Student: Which surface of the target does this binder cover?

Tutor: The target is a PaaI family thioesterase from Sneathiella. The binder, a nanobody, covers a patch of strands and adjoining loops, with several acidic side chains and a few aromatic ones. All structures and outcomes here are computed, not measured, with each effect judged by comparing predicted interfaces.

Student: The target sequence is: MKSIPEGFTPLPHTTGFIGHLGPYYLHQQEDGNFLFGFQTDDRHSNPNNVIHGGALVGFADTAMGHCVFRSCDRLCATITLNTEFAAGAPAGSWITAHPELRKKTNSLAFVRTDLWAEEALIMSATAVFKLFPASRS

The starting nanobody is: QVQLVESGGGLVQPGGSLRLSCVASGFTVSSYYMNWFRQAPGKEREFVAGVRPVTGSTYYADSVKGRFTVSRDDAKNTVYLQMNSLKPEDTGVYYCKRRPEHRVEGLWGQGTQVTVSS

Predicted complex (target, then binder):
């Protein structure tokens, strides 16, 4: 049983979807970049003890959305999410994402991340987010 | 084996320039975050500049924007830090750091001393 790696703290608001499939964790790197993680278990498994693709997609969407929020200081909602599953990983794996804001317009944010089980690439994702209007400054 | 070797440090007058090099062996620099950090005596180390894996896009600490330029030469497996308009507050040991995209921990070089004084 592996503990959560040092420096990772749980995302707040553990109700709803994230409460059922999380907790999800965040580590803000010394260089200002973000690394997200979650510990998988039987809740995330398909019948063959492989992490369900939907669990990975939910984590990726959450990680990229939080990256947008923190990078743009805007609330956002997912418009598109495109994923390519590169490999399976056993339930019990620690999964990481490293979302990167690629482009921001007045109303859109373009984001990408890969997902890793340990040292193995298991999924690649891109997304477009709608940016809600900023608060009047 | 896996190594990072920094060079190019030295003594320079305020307003001067230096170019630091970080030569990597045992891995491909374009696959990792390649960062420069610095540490002045009695202070915590601080981020200076970085190059993202794959895309090679660069990013900088506010204190060095417009004065420093980080670059990556994939053919030489080397990362550079061009430091212009140097100030005494830029004095410190400059470290090259390799960090994979998906992990917190990284590999540090030995560092190279930069001293800016008259």

Numbering runs sequentially along each chain, not by an antibody scheme. The first step on the nanobody is Thr55Ser + Val104Ile. What do the old residues touch?

Tutor: Thr55, in CDR2, has no steady contact, while Val104, in CDR3, rests against the target's Phe8 and His27. Predicted binding is improved, and this becomes the working design. Ile104 keeps both contacts and also reaches the target's Gly7; Ser55 makes no lasting contact. The extra carbon may help, but neither edit can be credited alone.

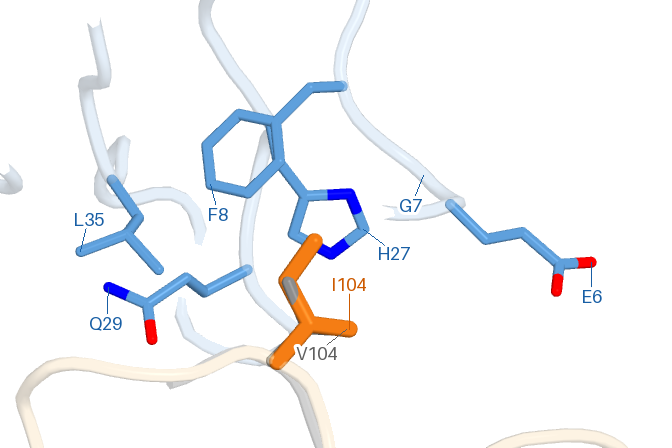
Val104Ile near the target's Gly7, Phe8 and His27, with the old side chain gray, the new one orange and target residues blue. The close-ups each come from a single predicted structure, whose polar contacts are dashed; the description keeps to bonds found in a majority of the models.

Student: What about His102Tyr + Arg103Asn, both in CDR3?

Tutor: His102 lies against the target's Trp116 and Glu119, with a hydrogen bond to Glu119 and a backbone one to Thr96. Arg103 forms a salt bridge with the same Glu119. The pair is strongly disfavored by the calculation, which finds no reliable binding pose. Changing both partners of that glutamate is a plausible cause.

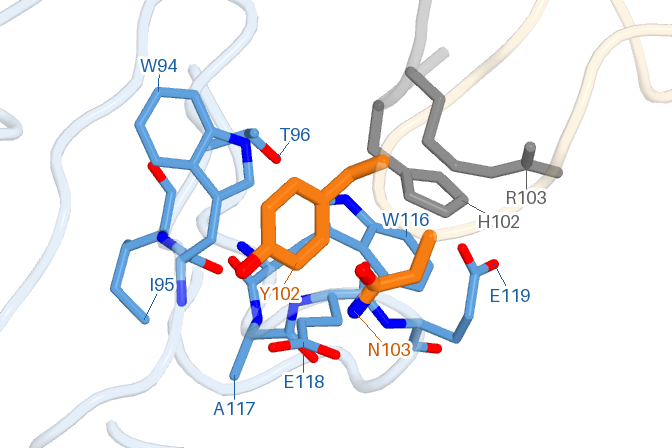
His102Tyr + Arg103Asn overlaid on the earlier pose, near the target's Thr96, Trp116 and Glu119.

Student: And Arg99Leu?

Tutor: This CDR3 arginine packs against and hydrogen-bonds to the target's Gln29, and pairs its charge with Glu30. With leucine, the modelled interaction gets much weaker, and the nanobody cannot be placed with confidence. Leucine's side chain makes no hydrogen bonds, which probably suits this polar stretch poorly.

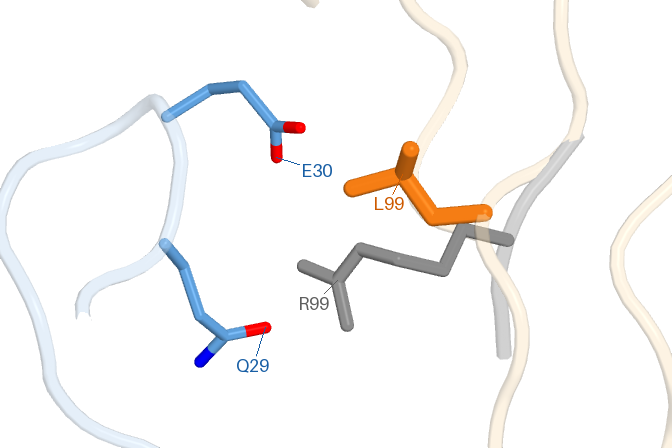
Arg99Leu overlaid on the earlier pose, beside the target's Gln29 and Glu30.

Student: How does Asn35Arg fare?

Tutor: Asn35, in CDR1, hydrogen-bonds to the target's Glu30. Predicted binding is sharply reduced, and no dependable pose emerges. Arginine might seem a natural partner for glutamate, but it may be too long for a place that a short amide already fills.

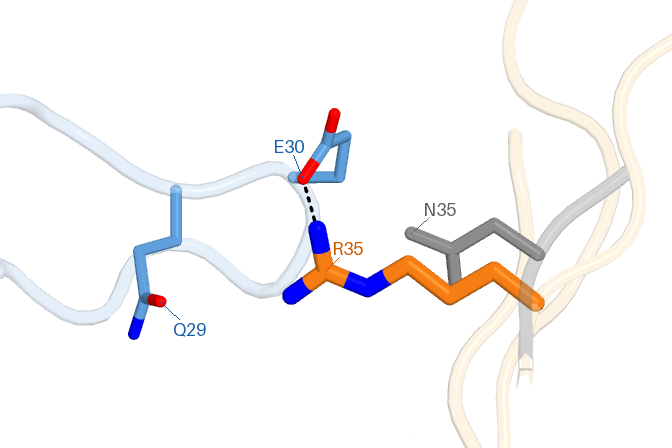
Asn35Arg with the target's Gln29 and Glu30.

Student: Next is Arg99Gly + Glu101Tyr.

Tutor: Arg99 engages the target's Gln29 and Glu30, while Glu101, also in CDR3, leans on His98 and forms a salt bridge with Arg112. The calculation heavily disfavors this combination and leaves its pose uncertain. Glycine removes a side chain and may loosen the loop, while tyrosine adds bulk. Either could be responsible.

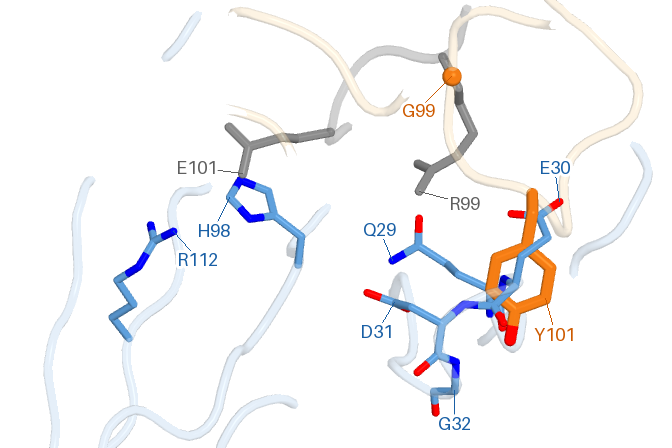
Arg99Gly + Glu101Tyr overlaid on the earlier pose, near the target's Gln29, Glu30, His98 and Arg112.

Student: What happens with Tyr59Trp + Arg103Phe?

Tutor: Tyr59, in CDR2, sits against the target's Glu30 and Asp31, and Arg103 pairs with Glu119. The modelled interaction is far weaker, without a trustworthy pose. Tryptophan may crowd the acidic loop, and phenylalanine cannot form the salt bridge, but their shares of the loss are unknown.

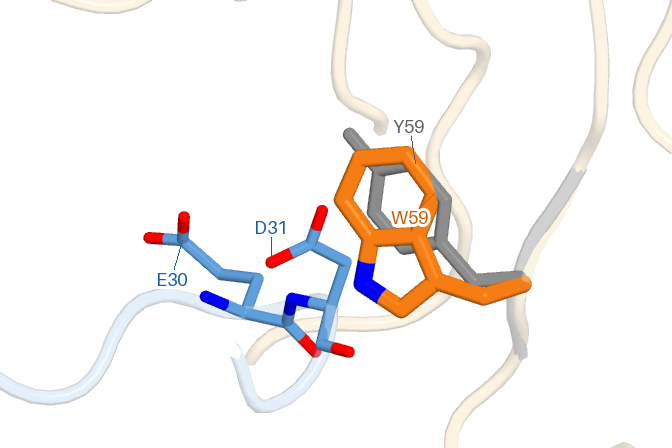
Tyr59Trp overlaid on the earlier pose, beside the target's Glu30 and Asp31.

Student: And Glu105Val?

Tutor: Glu105, in CDR3, has no consistent partner on the target. Predicted binding is essentially unchanged, so the working design keeps its glutamate. Valine finds no partner either, suggesting that this position contributes little to the interface.

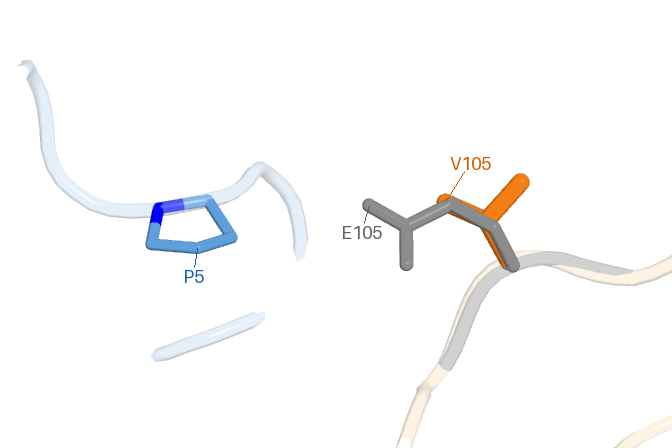
Glu105Val with the target's Pro5.

Student: What does Ile104Gln do?

Tutor: Ile104 nestles against the target's Gly7, Phe8 and His27. Glutamine is strongly disfavored by the calculation. It still touches His27 and even adds hydrogen bonds to that residue and the backbone of Glu6, but it loses Gly7 and Phe8. Nonpolar packing seems to matter more here, perhaps because new hydrogen bonds merely replace those made with water.

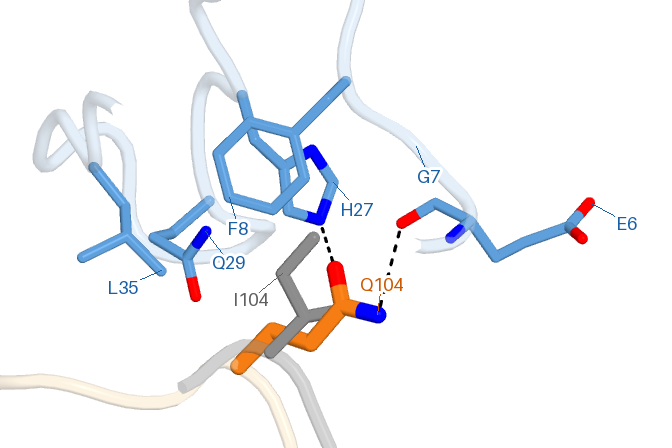
Ile104Gln among the target's Glu6, Gly7, Phe8 and His27.

Student: How about Arg52Glu?

Tutor: Arg52, in CDR2, presses against the target's Asp31 and forms a salt bridge with it. The charge reversal greatly reduces predicted binding, and the model settles on no convincing pose. A carboxylate facing this acidic surface probably brings repulsion where there was attraction.

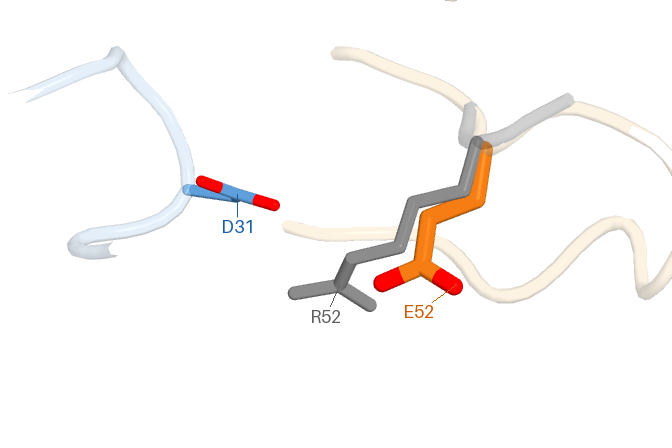
Arg52Glu overlaid on the earlier pose, beside the target's Asp31.

Student: Then comes Glu101Pro.

Tutor: Glu101 has its contact with the target's His98 and its salt bridge to Arg112. The modelled interaction gets stronger, and Pro101 joins the working design. Proline keeps the His98 contact and gives up the salt bridge. It may steady CDR3, or it may help by removing a negative charge near an acidic surface; the contacts alone do not explain the gain.

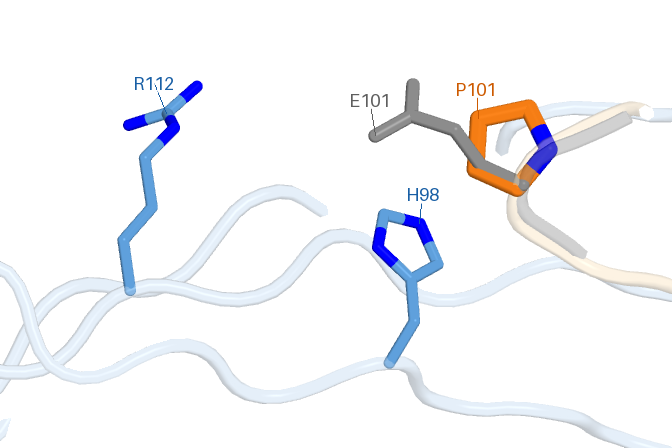
Glu101Pro with the target's His98 and Arg112.

Student: What about Arg99Tyr?

Tutor: Arg99 now packs against the target's Gln29 and keeps its salt bridge to Glu30. Tyrosine is favored by the calculation and is carried forward. It packs against Gln29 and Asp31 and hydrogen-bonds to Asp31 and Asn33.

Its neighbors adjust too. The nanobody's Asn35 switches from Glu30 to Asp31 and its Tyr33 meets the target's Asn33, while its Phe47 loses contact with Glu30 and its Arg52 with Asp31. Position 99 apparently needs no positive charge. A ring with a hydroxyl offers both packing and hydrogen bonding, which leucine could not, although leucine was tried before Pro101 was present.

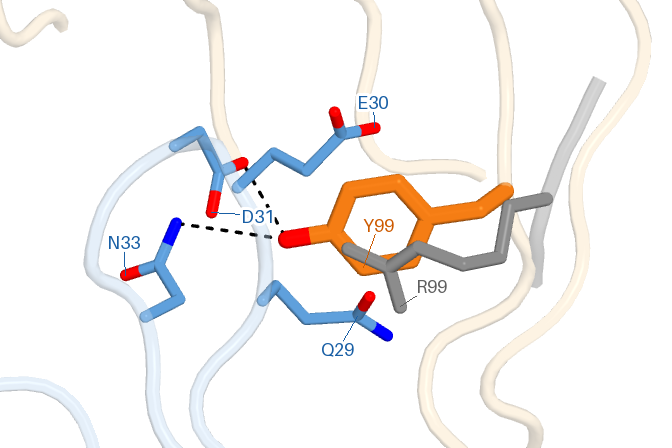
Arg99Tyr among the target's Gln29, Glu30, Asp31 and Asn33.

Student: And Arg52Asn + Pro101Val?

Tutor: In the working design, Arg52 hydrogen-bonds to the target's Asn33 and lies against Glu100, and Pro101 touches His98 and Trp116. Predicted binding drops steeply. Asn52 bonds to Asp31 instead, and Val101 retains only His98. The nanobody's Tyr33 moves from Asn33 to Gln29 and Asp31, and its Asn35 loses Asp31. Shorter reach at 52 and looser packing at 101 could both contribute.

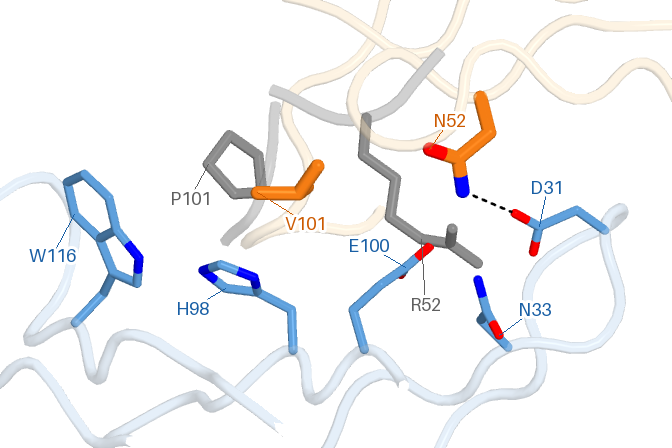
Arg52Asn + Pro101Val near the target's Asp31, Asn33, His98, Glu100 and Trp116.

Student: What if Ile104Val restores the original residue?

Tutor: Ile104 covers the target's Gly7, Phe8 and His27, and makes a backbone hydrogen bond with Gln29. The modelled interaction stays about the same, and isoleucine remains in the working design. Valine loses only Gly7. That contact therefore seems to be worth little in this setting, so it is an uncertain explanation for the first step's gain.

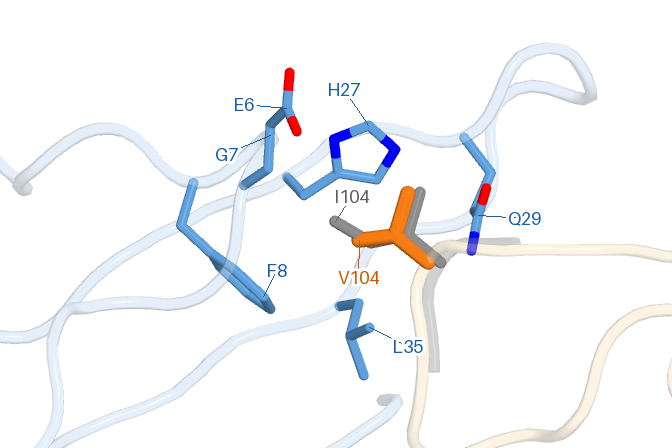
Ile104Val beside the target's Gly7, Phe8, His27 and Gln29.

Student: How does Tyr99Asn + Ile104Met turn out?

Tutor: Tyr99 engages the target's Gln29, Asp31 and Asn33, while Ile104 contacts Gly7, Phe8, His27 and Gln29. Together the edits are markedly disfavored by the calculation. Asn99 only grazes Gln29, and Met104 packs against Glu6, Phe8 and His27. Positions 103 and 104 both lose their backbone bonds with Gln29, though the nanobody's Ser55 gains a hydrogen bond to Glu100. Asparagine may be too short, and methionine may shift the loop; this step cannot separate them.

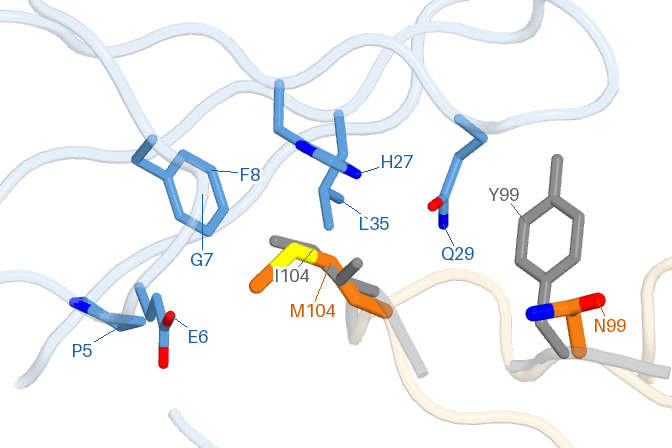
Tyr99Asn + Ile104Met near the target's Glu6, Phe8, His27 and Gln29.

Student: And Tyr99Pro + Arg103Pro?

Tutor: Tyr99 has those same three partners. Arg103 makes a backbone hydrogen bond with the target's Gln29 and a salt bridge with Glu119. Predicted binding is greatly reduced, with no credible pose. Proline lacks both a polar side chain and a backbone NH, and two more of them may distort CDR3.

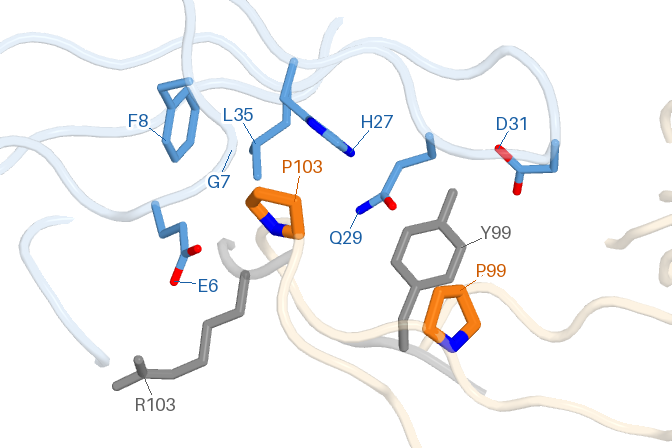
Tyr99Pro + Arg103Pro overlaid on the earlier pose, near the target's Gln29 and Asp31.

Student: Which design comes out best overall?

Tutor: The one carrying Thr55Ser + Arg99Tyr + Glu101Pro + Val104Ile. Its predicted binding is greatly improved over the start, and its interface is modelled with confidence.

Its sequence is: QVQLVESGGGLVQPGGSLRLSCVASGFTVSSYYMNWFRQAPGKEREFVAGVRPVSGSTYYADSVKGRFTVSRDDAKNTVYLQMNSLKPEDTGVYYCKRYPPHRIEGLWGQGTQVTVSS

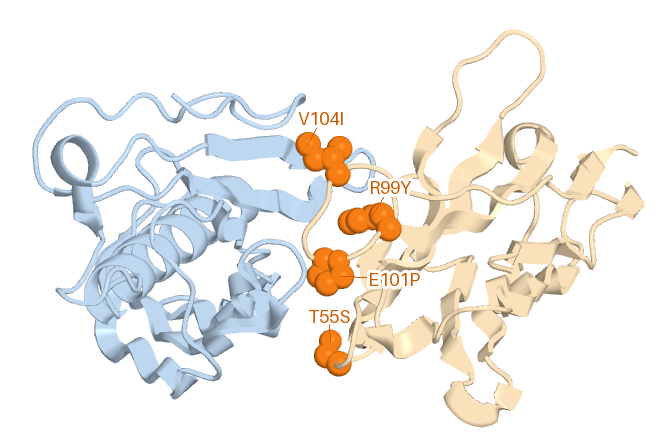
The whole final complex, with the target pale blue, the nanobody pale orange and side chains that differ from the start as orange spheres.

Student: So what does this target want from a binder?

Tutor: The predictions favor polar and aromatic side chains around the target's stretch from Gln29 to Asn33. On the nanobody, Tyr99, Tyr59 and the short Asn35 hydrogen-bond to Asp31, and Arg52 reaches Asn33 and Glu100. Lys97 pairs with Glu30, while Phe37 and Phe47 pack against the acidic loop, though those three were never varied.

Along CDR3, the calculation favors proline at 101 against the target's His98 and Trp116, and a branched nonpolar residue at 104, isoleucine or valine, against Phe8 and His27. It also supports keeping His102 and Arg103 facing Glu119, although they were changed only in paired edits.

The predictions argue against a negative charge at 52, a long arginine at 35, leucine at 99 and polar glutamine at 104. Here, the fit of a side chain appears to matter more than simply adding salt bridges or hydrogen bonds.